The starting design is a helical minibinder of 76 residues that sits against a Roadblock/LAMTOR2 domain-containing protein. Every structure and binding outcome described here comes from computational prediction rather than measurement.

Target sequence: MTMLSKPERLKSILQNLRISLPELRGAMVATTDGLPIAQAFSDNTDANRVAAMAATALGLGKRINDTLGTGSLNEMSVSGMDGQVFIYSVGAKGVLAVVAPAGTNLGLLHMEARDAAQAVASVL

Starting binder sequence: SMTAKELFKKYPELFLDAMLDVDPDDDEDVEKFEKEYGKENLELALEIKKEFKNMNEEDAKELSEIMDEYFEKKNQ

Predicted starting complex, target first:
């Protein structure tokens, strides 16, 4: 069996996601506390700030779902003029953030990101 | 009392397990962690979560650098 740590196993999953969606700016896995665990960005994205913001957004999403009775939070998105950020709940304590530019094929993105989220959840 | 950075340096594997496996406010997580890791390690895990929460942004960046370096060396 492999001697790879969870951060290295997660990084491999993120790199595979980027191979499947080469237009991505990147992706990261963090804890719900905002600790970045693994990342694969094509630029100098500040992983600590992204992890903290994604964890906070997920926490707010959980509160929204609790208040409105819509069940356990699955995913959220933030859409801007030049791209989108998709934030997935992965396992009990994990967060997957995926950053895509404008014009990304969203159907393909969701298919590949959900597959990656399942893979991440199985590592965590 | 040790900072989050000092706790990672001393207990790197437990630090990661604490951040991934236990919510201090979830009694099932706490009980499961204690059963798997023992009471002493649970107390350390809770300290880790507390010290992580207390970090400012600059400490968090420094911790991330220390963690990246640790896991890169472990895999070489």
């Amino acid at each position: 069996m492999t001697m790879l740590s969870k951060p290295e196993r997660l990084k491999s999953i993120l790199q595979n996601l980027r191979i499947s969606l080469p237009e991505l700016r990147g992706a990261m896995v963090a804890t719900t506390d905002g600790l970045p665990i693994a990342q694969a960005f094509s630029d100098n994205t500040d992983a600590n700030r992204v992890a903290a913001m994604a964890a906070t957004a997920l926490g707010l999403g959980k509160r929204i779902n609790d208040t409105l009775g819509t069940g356990s939070l699955n995913e959220m998105s933030v859409s801007g003029m030049d791209g989108q950020v998709f934030i997935y709940s992965v396992g009990a304590k994990g967060v997957l953030a995926v950053v895509a530019p404008a014009g990304t094929n969203l159907g393909l993105l969701h298919m590949e990101a959900r597959d990656a989220a399942q893979a991440v959840a199985s590592v965590l | 009392s040790m900072t989050a950075k000092e706790l990672f340096k001393k207990y790197p594997e437990l630090f990661l397990d604490a951040m991934l496996d236990v919510d201090p406010d979830d009694d099932e997580d706490v009980e499961k962690f204690e059963k798997e890791y023992g009471k002493e390690n649970l107390e350390l895990a809770l300290e880790i979560k507390k010290e992580f929460k207390n970090m400012n942004e600059e400490d968090a960046k420094e911790l991330s650098e220390i963690m990246d370096e640790y896991f890169e060396k472990k895999n070489q």

Three binder helices meet a target loop that carries D33, G34 and L35. The binder rests M19 (helix 2), F52 (helix 4) and M67 (helix 5) against this loop, and its K49 forms a salt bridge with target D33. Near the target's N-terminus, binder L16 and F71 touch target P7, and binder N75 hydrogen-bonds to target E8. Binder L20 meets the target's last residue, L124. Binder D29, E57 and K61 form salt bridges with target K93, R49 and D46, respectively, and binder S64 hydrogen-bonds to target N48.

Each round makes substitutions in the baseline, meaning the best binder design so far.

Round 1 makes M19→Y, which is predicted to impair binding severely. The methionine lies against target D33 and L35, and with tyrosine the binder has no reliable placement on the target. Methionine is slender and can bend to follow a surface, so a likely explanation is that a broad, rigid ring cannot fit the same space. The starting design remains the baseline.

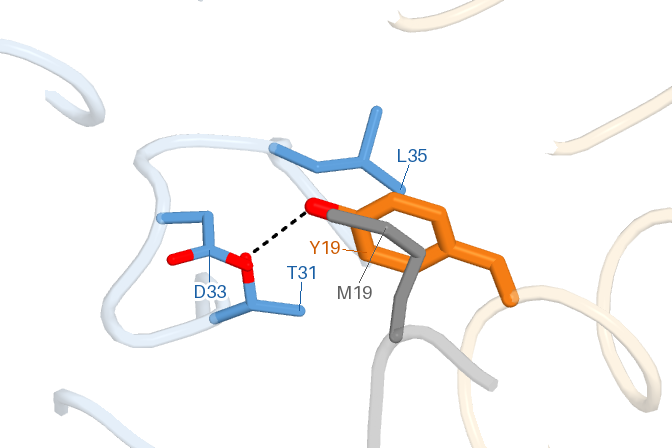
M19→Y beside target T31, D33 and L35, with the old side chain in gray, the new one in orange and target residues in blue. In every panel, a dashed line is a polar contact in that particular model; a bond that most other predictions lack is treated as absent in the text.

For F71→L in round 2, binding is expected to fall sharply. The phenylalanine covers target S5 and P7, whereas the leucine variant yields no trustworthy complex. Proline rings often stack well on aromatic faces, and leucine, though also hydrophobic, may lack the flat surface and reach needed here. The substitution is dropped.

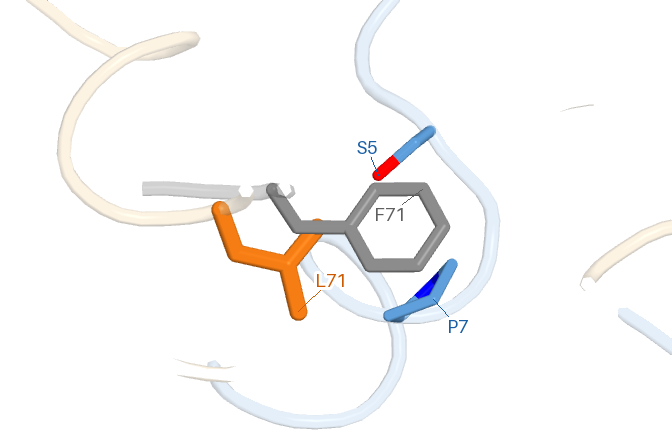
F71→L beside target S5 and P7.

Round 3 tries F52→L, and the predicted interface is far worse than that of the baseline. Binder F52 spans target D33, G34 and L35, and with leucine the docking becomes uncertain. Glycine has no side chain, so a ring can lie close against its backbone, a fit that a shorter, branched residue plausibly cannot reproduce. The binder keeps F52.

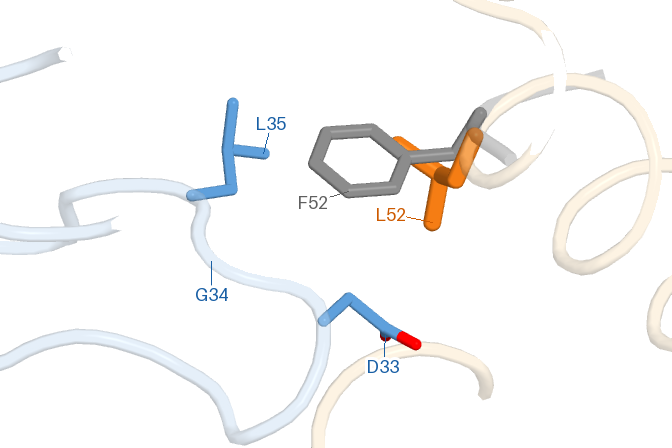
F52→L at target D33, G34 and L35.

Round 4 combines M67→I with N75→Q, and the prediction is strongly unfavorable. In the baseline, binder M67 touches target L35 and binder N75 hydrogen-bonds to target E8. The variant cannot be placed with confidence. Isoleucine branches close to the helix backbone, and glutamine moves the amide one carbon farther out. Either could disturb the fit, but their effects cannot be separated, and neither is kept.

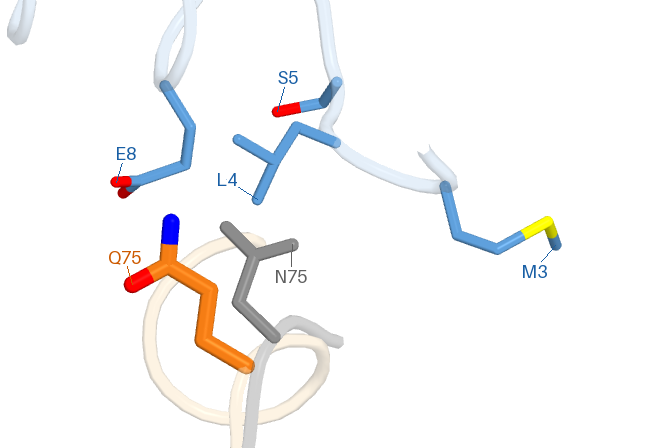
N75→Q laid onto the earlier design's pose, with target M3, L4, S5 and E8.

With F71→Y in place in round 5, predicted binding rises. Tyrosine lies against target S5 and P7 just as phenylalanine does, while elsewhere the salt bridge from binder K61 to target D46 is lost. These contacts do not explain the gain, although the hydroxyl may suit a partly polar setting. Taken with round 2, the result suggests that this position prefers an aromatic ring. The Y71 design becomes the baseline.

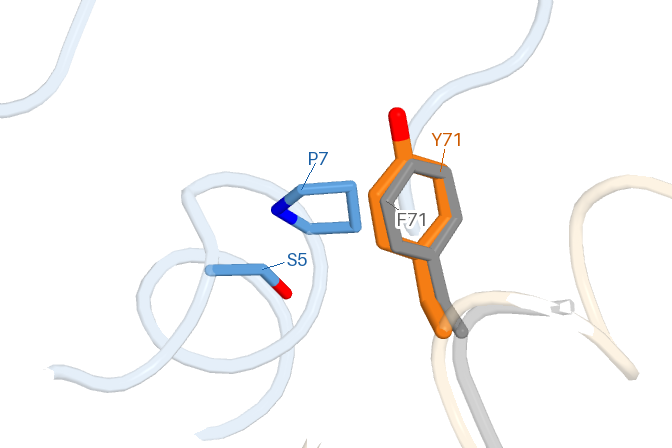
F71→Y beside target S5 and P7.

If L16→K is made in this binder, as in round 6, computed binding goes down steeply. The leucine makes a nonpolar contact with target P7, and no dependable pose emerges for lysine. Burying a charge without a partner means giving up favorable interactions with water, which may be the difficulty here. Binder L16 stays.

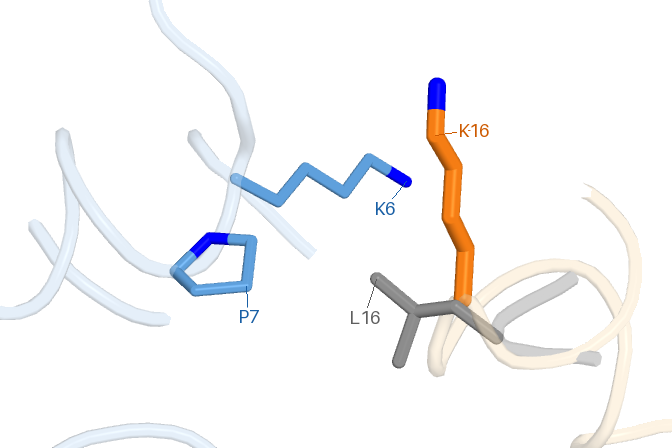
L16→K laid onto the earlier design's pose, with target K6 and P7.

Round 7 makes N75→D, which is predicted to improve binding. In the current baseline, the asparagine touches target L4 and E8 and hydrogen-bonds to target E8 and S5, including the S5 backbone. Aspartate has nearly the same shape and retains the packing and the bonds to S5. It loses the bond to target E8, however, and puts a negative charge near that glutamate.

One reading is that a carboxylate accepts hydrogen bonds more strongly than an amide and suits a site near the start of a target helix, enough to outweigh the repulsion. D75 joins Y71 in the baseline.

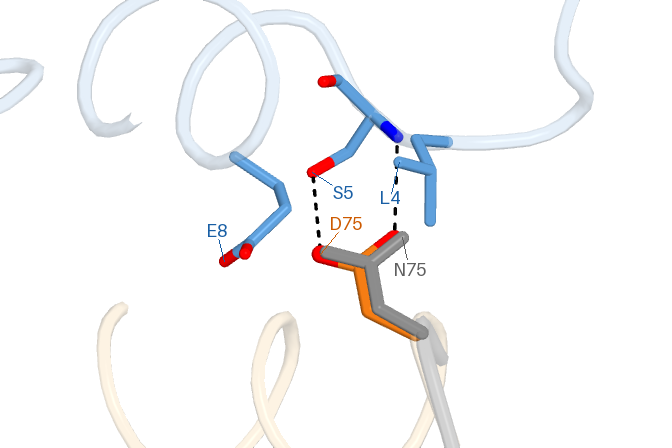
N75→D beside target L4, S5 and E8.

For A60→K in round 8, binding is expected to hold about level. Both alanine and lysine touch target N48 from helix 5, and the longer, charged side chain finds no new partner. The position appears to have room for lysine, but the substitution brings no clear benefit and the baseline is unchanged.

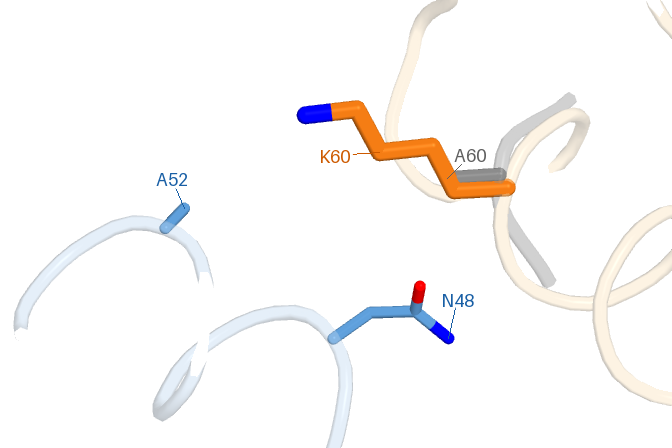
A60→K beside target N48 and A52.

Round 9 pairs L20→I with A60→K, and the modelled interface is better than that of the baseline. Binder L20 touches only target L124, whereas isoleucine keeps that contact and also reaches I37 on a target strand. Binder K60 again simply rests on target N48.

Because A60→K alone is neutral on the same baseline, the gain points to L20→I, though a joint effect is not excluded. Leucine and isoleucine are isomers, so the inference is that moving the branch point fits this hydrophobic patch better without adding bulk. Both substitutions are carried forward, giving a baseline with I20, K60, Y71 and D75.

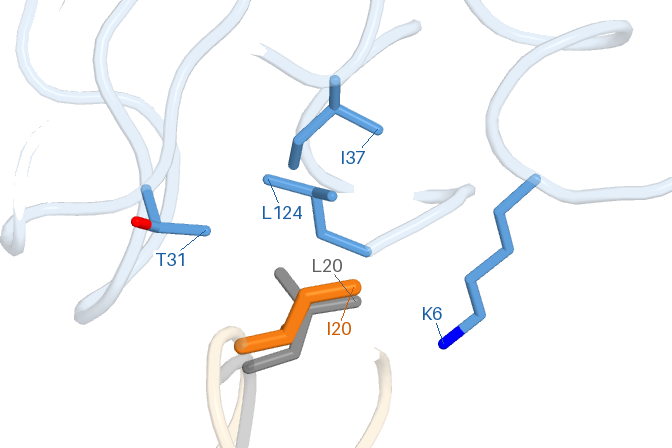
L20→I among target K6, T31, I37 and L124.

Round 10 evaluates F52→H together with K74→Y, and the prediction is unfavorable. Histidine still touches target D33 and L35 but loses G34. Tyrosine settles against target S5, which the lysine only grazes, and the salt bridge from binder E57 to target R49 disappears. A smaller, more polar ring may cover the loop less well, but the loss cannot be assigned to either substitution alone. Both are set aside.

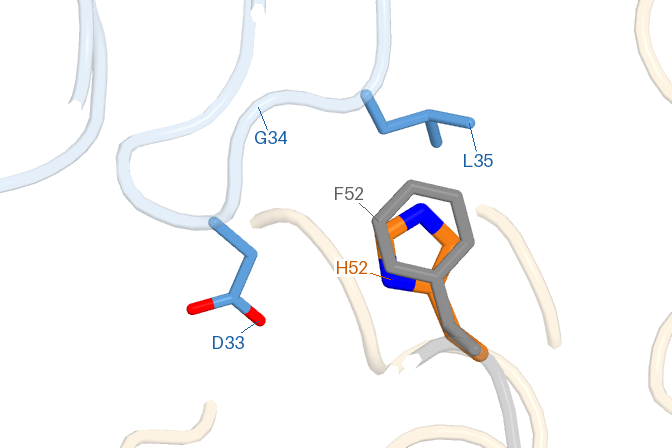
F52→H at target D33, G34 and L35.

With K49→A in round 11, predicted binding falls a long way. Lysine forms a salt bridge with target D33, and alanine makes no lasting contact with the target. Elsewhere, binder L16 gains a contact with target I37 and binder D23 with target K93, while binder K60 leaves target N48. The new packing apparently cannot replace the charge pair, perhaps because an aspartate partly covered by binder M19 and F52 needs a positive partner. The binder retains K49.

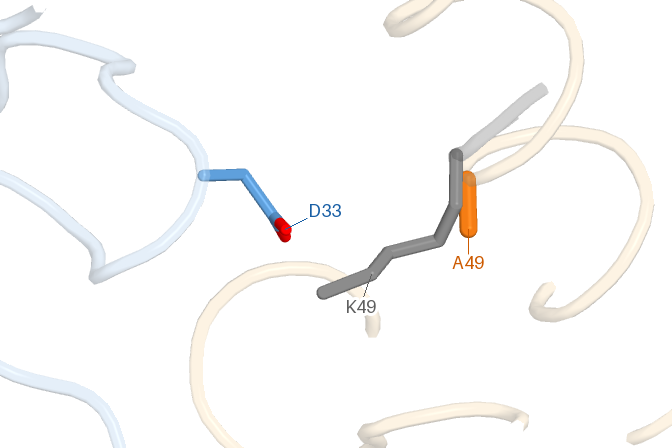
K49→A opposite target D33.

When F15→M is made in round 12, computed binding goes down markedly. This phenylalanine in helix 2 only brushes target L35, and methionine has no consistent target contact. So small a change at the interface does not account for so large a loss. The ring may instead support the binder's own fold or position neighboring side chains. Binder F15 is kept.

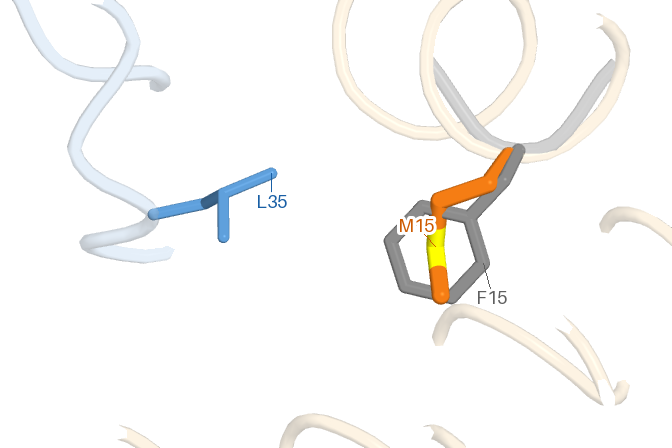
F15→M near target L35.

Round 13 returns to M19→Y, now on the current baseline, and it is predicted to impair binding severely here too. Methionine still lies against target D33 and L35, and tyrosine again leaves the binder without a convincing placement. The substitutions adopted since round 1 seem to have made no room for the ring, so binder M19 stays.

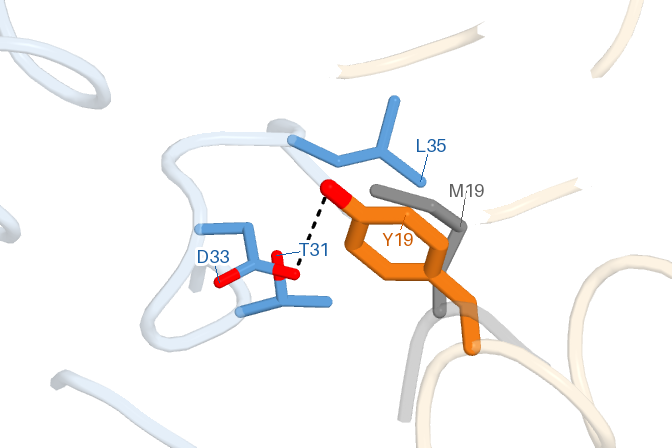
M19→Y beside target T31, D33 and L35.

For I20→N with D75→Q in round 14, binding is expected to fall sharply. The baseline holds target I37 and L124 with its isoleucine and target S5 with its aspartate, but the variant has no well-defined pose. Asparagine would bring a polar amide to a hydrophobic patch, and glutamine may be too long to preserve the bonds to target S5. As in round 4, glutamine arrives with another substitution, so its own effect remains unknown. Neither change is adopted.

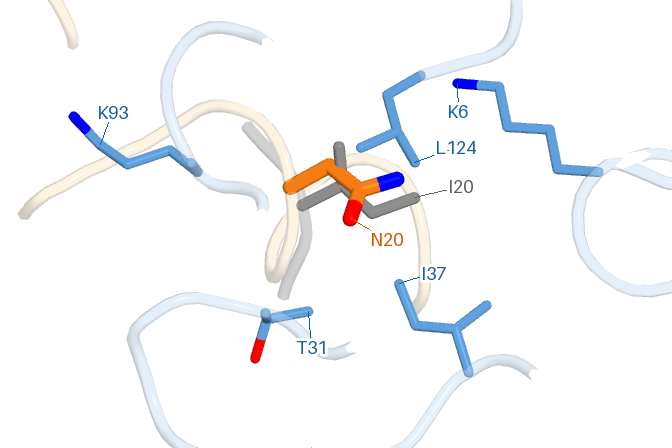
I20→N among target K6, T31, I37, K93 and L124.

Round 15 joins F52→H with D75→S, and the predicted interface is far worse than that of the baseline. Histidine again gives up target G34. Serine hydrogen-bonds to target E8 and removes the charge repulsion, but it loses the bonds to target S5 and the packing against target L4 and E8. The drop is larger than in round 10, which hints that these contacts matter more than relieving the repulsion. That comparison is imperfect, since round 10 also includes K74→Y. The baseline stands.

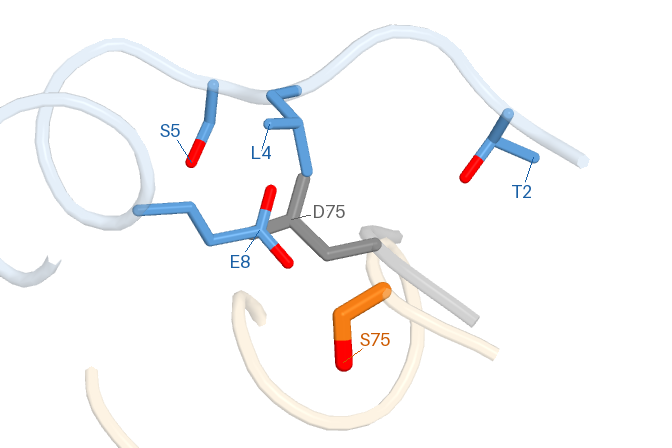
D75→S beside target T2, L4, S5 and E8.

If I20→P is made, as in round 16, modelled binding goes down steeply. Isoleucine bridges target I37 and L124, while the proline variant cannot be reliably docked. Proline has less reach and lacks the backbone NH used in helical hydrogen bonding, so it may both uncover the patch and distort helix 2. Binder I20 is retained.

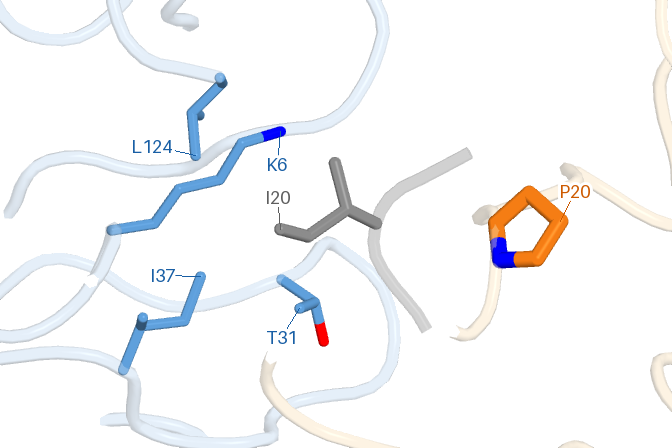
I20→P laid onto the earlier design's pose, with target K6, T31, I37 and L124.

The best design overall is the one from round 9, carrying L20→I, A60→K, F71→Y and N75→D. It is predicted to bind far better than the starting design, and its interface is modelled with confidence.

Final binder sequence: SMTAKELFKKYPELFLDAMIDVDPDDDEDVEKFEKEYGKENLELALEIKKEFKNMNEEDKKELSEIMDEYYEKKDQ

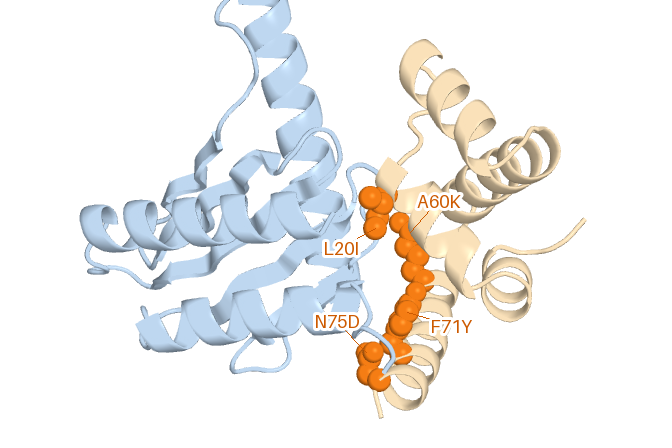
The whole final complex, with the target in pale blue, the binder in pale orange and the side chains that differ from the start as orange spheres.

Against this target, the predictions favor a binder that closely covers the loop from D33 to L35 and answers its negative charge. On the binder, that means a flexible methionine at 19, phenylalanine at 52 and lysine at 49, with F15 retained despite its slight contact. Binder M67 also lies on the loop, although its contribution is never isolated. Around target P7, the preferred binder residues are leucine at 16 and an aromatic ring at 71, with tyrosine ahead of phenylalanine. Target I37 and L124 are best met by isoleucine at binder position 20, and target S5 by a short hydrogen-bond acceptor at binder position 75, where aspartate is favored despite the nearby target E8. Binder position 60 accepts either alanine or lysine.

In the binder, the predictions argue against a bulky ring at 19, lysine at 16, proline at 20, loss of the lysine at 49, and replacement of the rings at 15, 52 or 71 with nonaromatic side chains. Asparagine at 20, histidine at 52, isoleucine at 67 and glutamine or serine at 75 also look unpromising, though each appears only alongside a second substitution.